# Substitutions in a helical minibinder against a Pseudomonas Ead/Ea22-like protein

The target is an Ead/Ea22-like family protein from Pseudomonas, possibly a single domain of it.

Target sequence: MDIDKEKLKGLLWAEAASYRADCADWKRSTEALDEFLGNKTVVEVALELLAENVRLCEDPHMRAIRSLRGDCADLMAERDRLRTENDSLVAAAQALRDEWRNDQADAERYRYLRDRCGVVEYKAIAGSIGPGMLPSGETLDLAVDAVMGKGEQSNG

Starting binder: GMAEAARRFAARGREFLEDAREMNRRFEEYLERLREAGLEGENASPEIREETARYEAEWRPKLLEAFLIILELIEILEDYERLEDEARRG

The two are predicted to dock like this:
């Protein structure tokens, strides 16, 4: 059976939408549907479409295509999951590398203070904020970096 | 799973539609008897108009449900057509 399914769908929606409309709109929609159906009833068309649906549902060719479509969807979902995991691992690796770089910077600052920092350099670091105050945390890091000649260092 | 669910939907739908077809047949037979007797429209007594209204009240919900079944079936068949087109494109 070759039914123009797009036309039928439009006619059924027009009928449903006109249900509470004035008499003229409903009559036009009903007449258009009746003309499309010809000598068949809506129930007969429904039964014909149901038979076609059952036939296609049981078609081995269509089953194979549906199975392949499902397999592709599963593979795409797995690909997306793996992509997310890879992004997380890359981010974790970058965070670890940044931590290691910070540790190396801290160690270099400590060795400078221990081995190469004289009275002049200590006074510059200690006075970097003002009288009676000593730098700490990041402020100390910056003061030591300035004395070491590193200046405006980019975080990396 | 999904194939079994589709078969159960089709069985329920067929059962409903067969009942709706029988109801439509009874209603059309009733209307034909009125026509043959000359009792249509302005010739219908209040009793006949009331009985016709009872047939219409029973039929209308079945017709609307058939509309919904057709719309669902069209969507399913459109899915099959898309699958077939994908297979042809390779």
């Amino acid at each position: 059976m070759d039914i123009d399914k797009e036309k039928l769908k439009g006619l059924l929606w027009a009928e449903a939408a006109s249900y509470r409309a004035d008499c003229a709109d409903w009559k036009r929609s009903t007449e258009a549907l009746d003309e499309f159906l010809g000598n068949k009833t809506v129930v007969e068309v429904a039964l014909e479409l149901l038979a076609e649906n059952v036939r296609l549902c049981e078609d081995p060719h269509m089953r194979a295509i549906r199975s392949l479509r499902g397999d592709c969807a599963d593979l795409m979902a797995e690909r997306d999951r793996l992509r997310t995991e890879n992004d997380s691992l890359v981010a974790a690796a970058q965070a670890l590398r940044d931590e290691w770089r910070n540790d190396q910077a801290d160690a270099e600052r400590y060795r400078y203070l221990r081995d190469r920092c004289g009275v002049v350099e200590y006074k510059a670091i200690a006075g970097s904020i003002g009288p009676g105050m000593l730098p700490s945390g990041e402020t100390l890091d910056l003061a030591v970096d300035a004395v070491m000649g590193k200046g405006e260092q980019s975080n990396g | 799973g999904m194939a079994e669910a589709a078969r159960r939907f089709a069985a329920r739908g067929r059962e409903f539609l067969e009942d709706a077809r029988e109801m439509n047949r009874r209603f059309e037979e009733y209307l034909e008897r009125l026509r043959e007797a000359g009792l249509e429209g302005e010739n219908a007594s209040p009793e006949i108009r009331e009985e016709t209204a009872r047939y219409e009240a029973e039929w209308r919900p079945k017709l609307l449900e058939a509309f919904l079944i057709i719309l669902e079936l069209i969507e399913i068949l459109e899915d099959y057509e898309r699958l077939e087109d994908e297979a042809r494109r390779g």

The site is mostly helical. Target Leu8, Leu12, Val42, Val43, Ala46, Leu47, Leu49 and Leu50 form a hydrophobic surface bordered by Lys5, Lys9 and Glu15, and the site continues toward Met62, Ile65 and Arg69. The 90-residue binder lays its second helix along this surface, while its first helix meets target Val43 and Leu47.

All structures and changes in binding described here come from computation, not experiment. Each candidate is built from and compared with the incumbent, the best design so far. Substitutions are always in the binder.

## Asn24Glu + Tyr80Phe

This pair is predicted to improve binding. Binder Asn24 only grazes target Thr41, whereas the longer glutamate hydrogen-bonds to it. Phe80, lacking tyrosine's hydroxyl, keeps target Leu56, Cys57 and Arg66 and adds nonpolar Met62. Either substitution could be responsible, and both enter the incumbent.

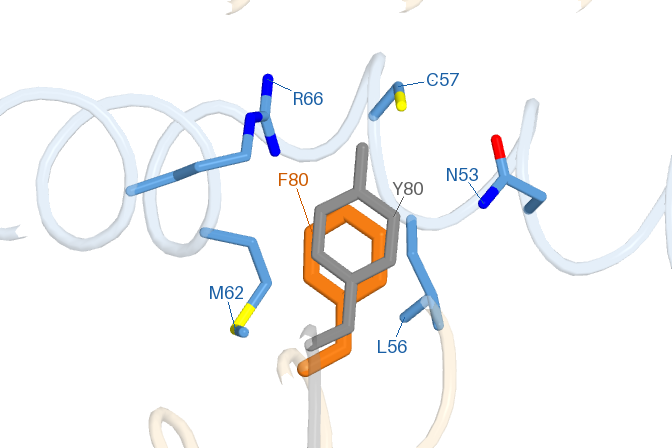
Tyr80Phe beside target Leu56, Cys57, Met62 and Arg66, with the old side chain gray, the new one orange and target residues blue. The close-ups each come from a single predicted structure, whose polar contacts are dashed; the text follows the consensus of the predictions, so the two can differ.

## Ile70Thr + Leu83Lys

Predicted affinity is lower. Binder Ile70 nestles among target Leu8, Leu12, Val42, Ala46 and Leu49; the smaller, polar threonine retains only Leu12. Lys83 gives up leucine's contacts with target Ile65, Arg66 and Arg69, perhaps repelled by the arginines.

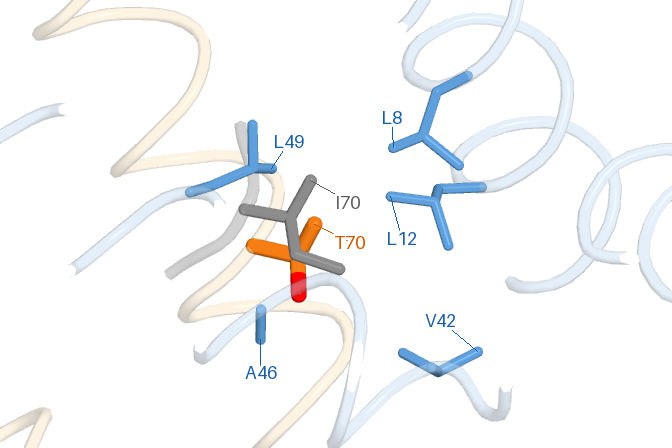
Ile70Thr amid target Leu8, Leu12, Val42, Ala46 and Leu49.

## Leu17Phe + Leu73Phe

These substitutions are expected to hurt binding. Binder Phe17 meets the same target residues as leucine, and Phe73 still rests against target Leu49 and Leu50. Nearby contacts with target Thr41, Val42 and Val43 are lost, however, suggesting that the larger rings disturb the fit.

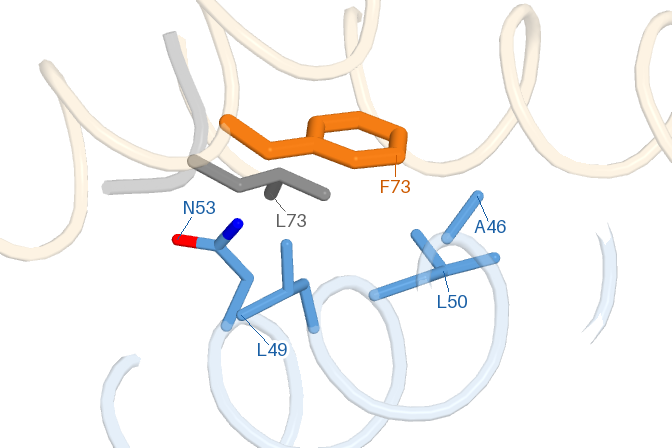
Leu73Phe near target Leu49, Leu50 and Asn53.

## Met2Trp + Glu18Asp + Leu63Phe

The candidate is predicted to impair binding. Binder Trp2 only brushes target Arg66, Asp18 remains marginal at target Leu47, and Phe63 takes over leucine's contact with target Val42. These small differences do not explain the loss.

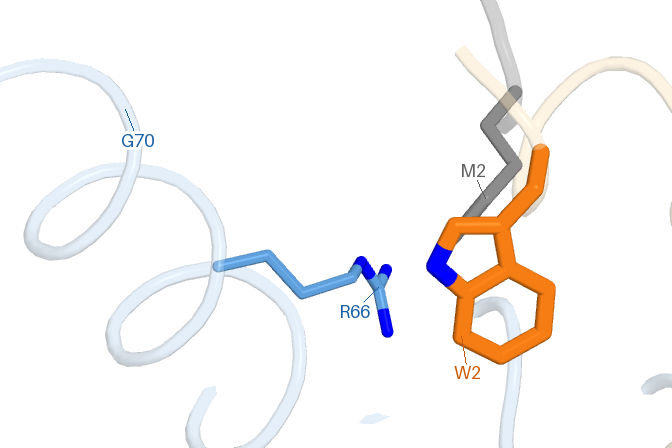
Met2Trp with target Arg66 and Gly70.

## Phe67Tyr

This substitution is expected to enhance affinity. The ring, on the binder's second helix, keeps target Leu12, Glu15 and Val42, adds Ala16 and now hydrogen-bonds to Glu15. Binder Arg60 also gains a salt bridge to that glutamate. Tyrosine plausibly suits this boundary between nonpolar and charged surface because it offers something to each. The candidate becomes the incumbent.

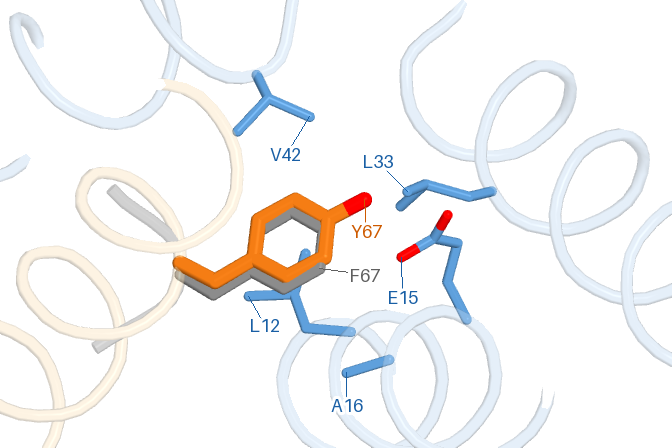
Phe67Tyr among target Leu12, Glu15, Ala16 and Val42.

## Ala10Gly

The change is predicted to be harmless, though no improvement. Alanine and glycine alike only skim target Leu50 and Val54, so the methyl group probably contributes little. The incumbent keeps alanine.

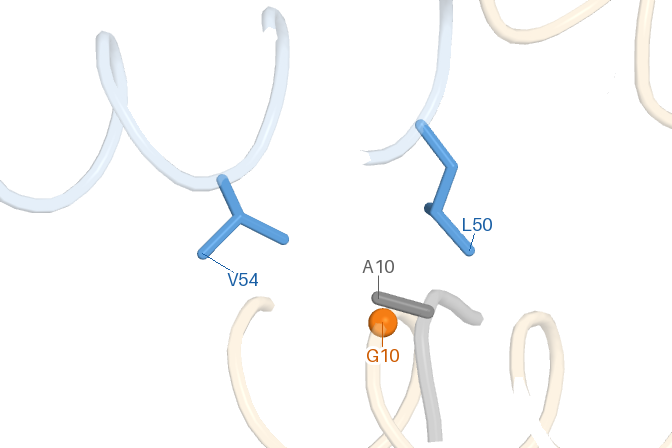
Ala10Gly opposite target Leu50 and Val54.

## Ala3Leu + Arg7Glu + Lys62Phe

Predicted affinity is much lower. Binder Leu3 makes firmer contact with target Arg66, Glu7 grazes target Cys57, and position 62 stays off the interface. Elsewhere, binder Glu24 loses its hydrogen bond to target Thr41, and binder Arg60 its salt bridge to target Glu15. Those losses may matter, but no single substitution can be blamed from this candidate.

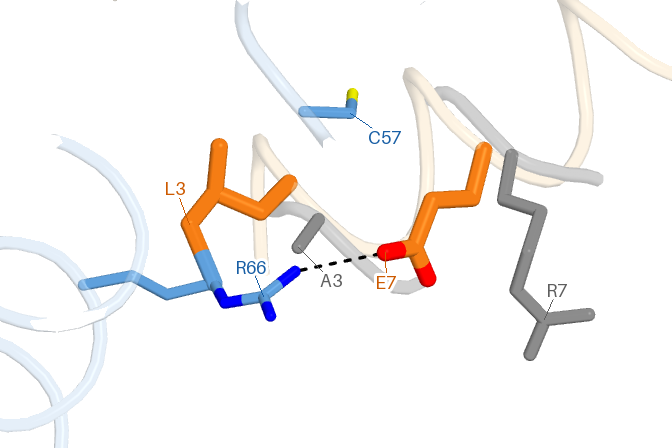
Ala3Leu and Arg7Glu with target Cys57 and Arg66.

## Tyr67Lys + Ile70Val + Glu84Asp

This combination is expected to reduce affinity. The binder adopts a different pose, with Lys67 making no lasting contact, Val70 meeting target Leu82 and Asp84 near target Arg97. Removing the ring and shortening the isoleucine together may weaken the hydrophobic patch that positions the helix.

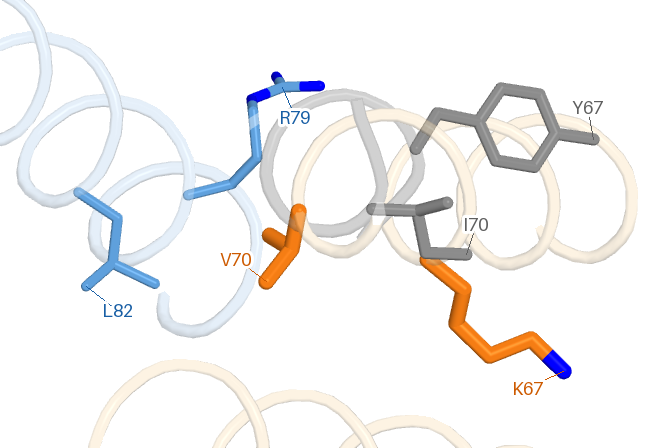
Ile70Val and Tyr67Lys with target Arg79 and Leu82, the old binder laid onto the new pose.

## Ala6Leu + Ile70Trp

The pair is predicted to be very harmful to binding. Again the pose changes: binder Leu6 lands on target Leu89, and Trp70 finds no stable partner. The indole is probably too bulky for the space that isoleucine fills.

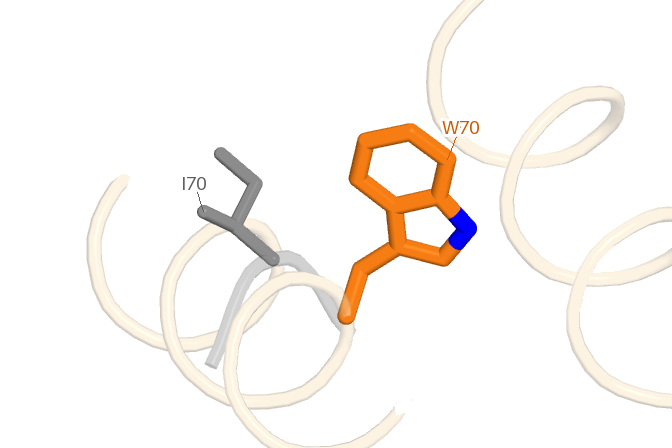
Ile70Trp, with the old binder laid onto the new pose and no target residue close enough to draw.

## Arg21Lys + Glu28Asp + Glu86Lys

Predicted affinity is essentially unchanged, so the incumbent stays. Binder position 28 is off the interface, but positions 21 and 86 lose salt bridges to target Glu44 and Arg69, respectively. These ion pairs appear dispensable, perhaps because water competes well for exposed charges.

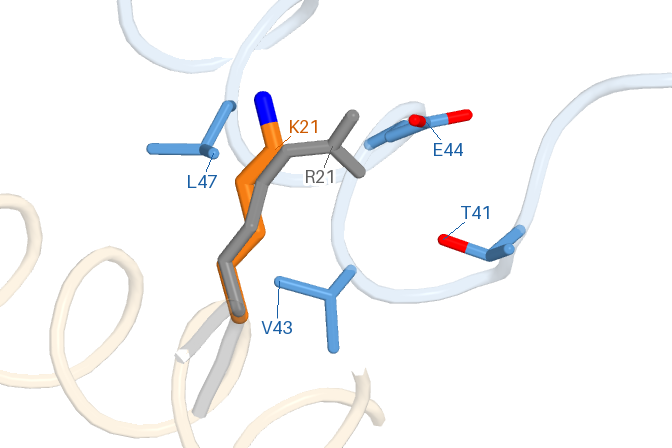
Arg21Lys near target Val43, Glu44 and Leu47.

## Ala3Leu

On its own, this substitution is predicted to impair binding. Alanine scarcely reaches target Arg66, while leucine contacts Cys57, Arg63 and Arg66. Yet binder Arg60 again loses target Glu15, and binder Tyr67 loses target Ala16. Added bulk at one end may unsettle the other, which could also explain part of the earlier loss with Leu3.

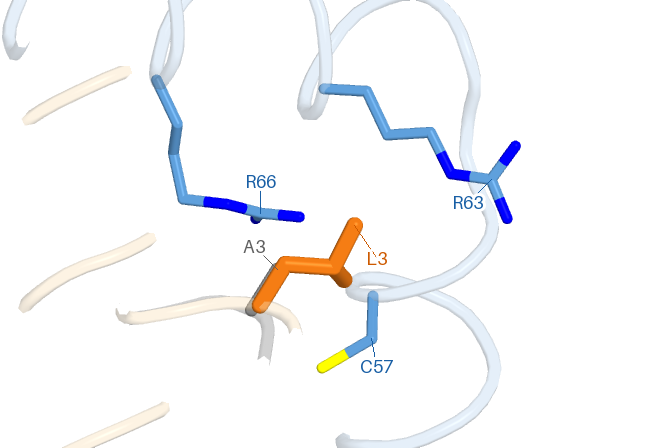
Ala3Leu against target Cys57, Arg63 and Arg66.

## Arg7Tyr + Ala10Lys + Leu77Ala

Here predicted affinity falls. The pose changes, and neither binder Tyr7 nor Lys10 engages the target. Binder Leu77 lies against target Lys5, Glu52 and Asn53 in the incumbent, so truncating it may remove a support, although its effect is not isolated.

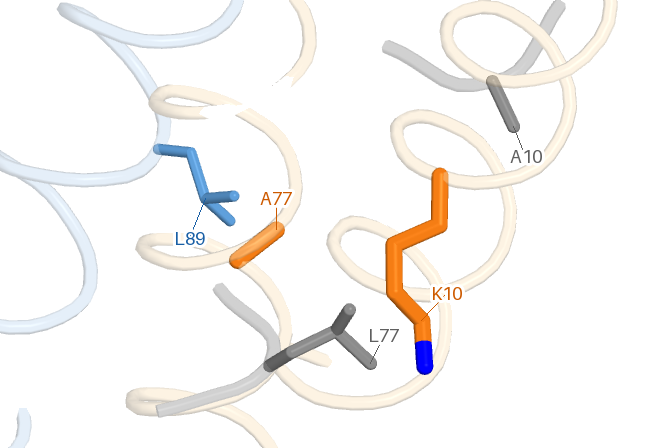
Leu77Ala and Ala10Lys with target Leu89, the old binder laid onto the new pose.

## Arg7Glu + Leu68Arg + Glu86Trp

Predicted affinity is higher. Binder Trp86 exchanges glutamate's salt bridge with target Arg69 for broad contact with target Ile65, Leu68, Arg69 and Cys72. Binder Arg68 stays off the interface, and Glu7 sits near the like charge of target Glu58. The large ring covering nonpolar surface is the likeliest explanation, though it is not tested alone. All three substitutions pass into the incumbent.

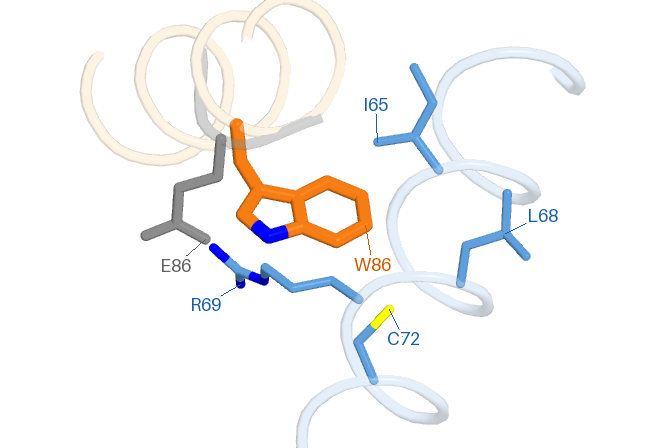
Glu86Trp against target Ile65, Leu68, Arg69 and Cys72.

## Tyr67Leu + Trp86Glu

This pair is expected to reduce affinity sharply. Binder Leu67 loses target Leu12, Ala16 and the hydrogen bond to Glu15, while Glu86 trades tryptophan's broad contact for the old salt bridge. The pose shifts, consistent with the two rings steadying opposite ends of the interface.

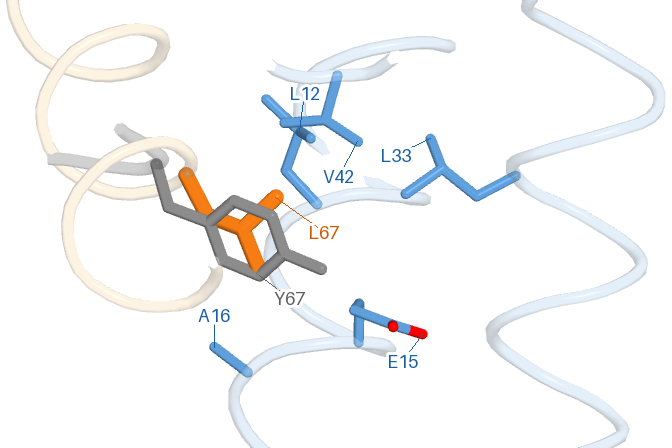
Tyr67Leu among target Leu12, Glu15, Ala16 and Val42.

## Arg14Tyr + Glu24Gln + Ile74Phe

The set is predicted to be harmful to binding. Binder Tyr14 settles against target Leu47 and Leu50, and Phe74 adds target Leu8 and Leu49. However, Gln24 loses the hydrogen bond to target Thr41, and binder Ile70 loses target Leu8. Phe74 may be crowding its neighbor.

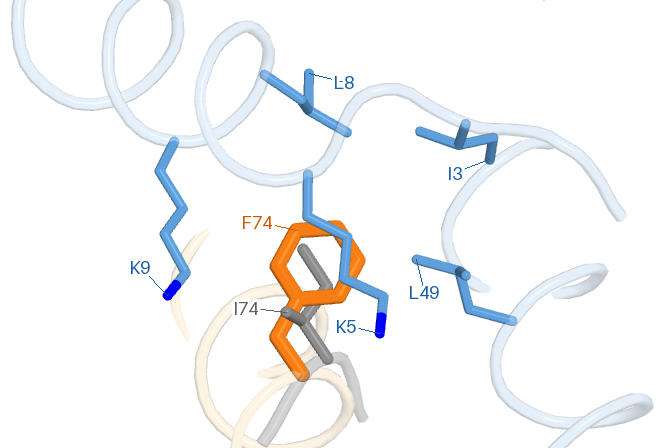
Ile74Phe near target Lys5, Leu8, Lys9 and Leu49.

## Gly13Trp + Leu17Ile + Glu78Asp

These changes are expected to hurt affinity. Binder Trp13 hardly engages target Leu50, and Ile17 swaps target Val43 for Leu50. The shorter Asp78 loses the salt bridge to target Lys9 while staying near target Glu6, so it may keep a repulsion without the compensating attraction.

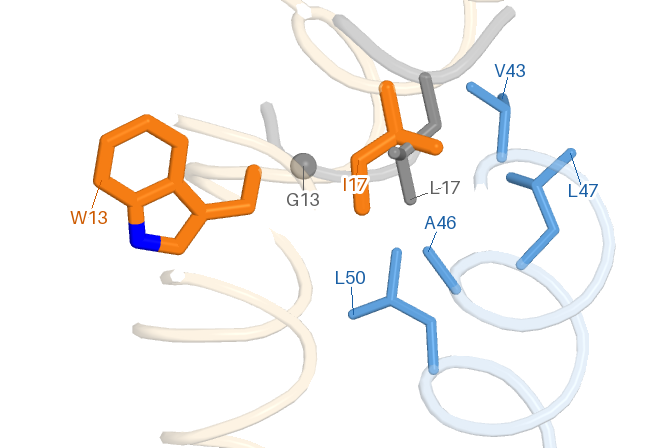
Leu17Ile and Gly13Trp with target Val43, Ala46, Leu47 and Leu50.

## Glu24Asn

This reversion leaves predicted affinity about the same, and the incumbent retains glutamate. The hydrogen bond to target Thr41 disappears at little apparent cost. By inference, Tyr80Phe probably supplied more of the first candidate's gain.

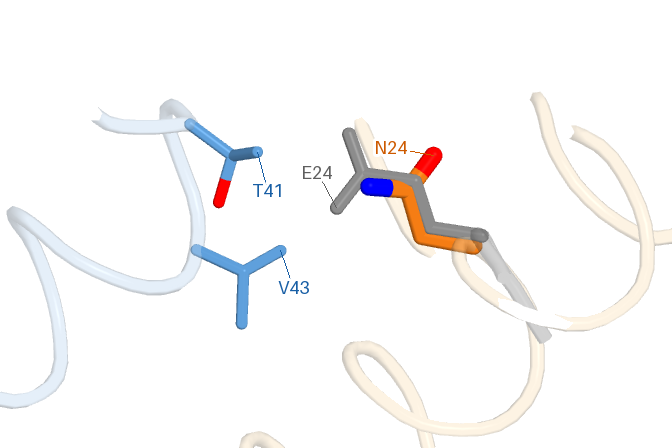
Glu24Asn beside target Thr41 and Val43.

## Glu24Gln + Ile70Arg + Glu84Lys

The combination is predicted to impair binding severely. No reliable pose emerges, so new contacts cannot be assigned. In the incumbent's arrangement, binder Arg70 would put a charge among target leucines, a plausible cause, although the changes facing target Thr41 and Met62 may contribute.

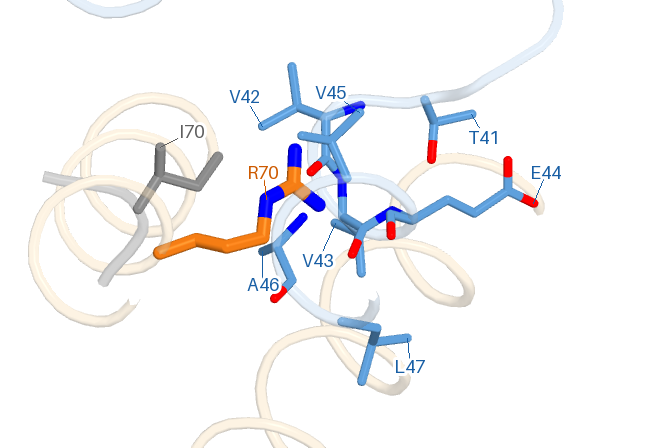
Ile70Arg near target Val42, Val43 and Ala46, the variant laid onto the earlier design's pose.

## The resulting design

The best design carries Arg7Glu + Asn24Glu + Phe67Tyr + Leu68Arg + Tyr80Phe + Glu86Trp. Its predicted affinity is far higher than that of the start, and its interface is modelled with confidence.

Final binder: GMAEAAERFAARGREFLEDAREMERRFEEYLERLREAGLEGENASPEIREETARYEAEWRPKLLEAYRIILELIEILEDFERLEDWARRG

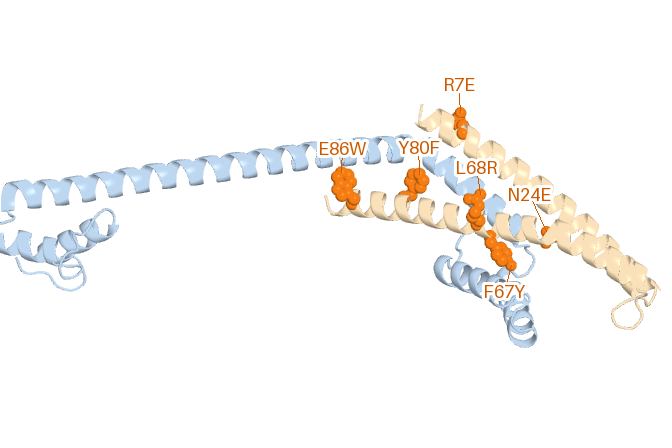
The final complex, with the target pale blue, the binder pale orange and side chains that differ from the start as orange spheres.

## What the target wants

The predictions favor a helix with a closely fitted aliphatic center. Binder Ile70 occupies the patch formed by target Leu8, Leu12, Ala46 and Leu49, supported by binder Leu17, Leu73, Ile74 and Leu77. Every candidate replacing Ile70, whether with a smaller, larger or charged residue, has lower predicted affinity, though each carries other substitutions too.

Aromatic residues are favored on either side. The clearest case is binder Tyr67, which combines nonpolar contact with a hydrogen bond to target Glu15. Less directly, the predictions support binder Phe80 near target Met62 and Trp86 against target Ile65 and Leu68, with binder Leu83 between them. Binder Glu78 and Glu81 complement target Lys9 and Lys5, whereas the polar contacts at binder positions 21 and 24 seem optional.

The predictions argue against adding charge or large rings to the aliphatic center, shortening its side chains, or placing leucine at binder position 3. A new contact appears useful only when the rest of the interface can stay seated.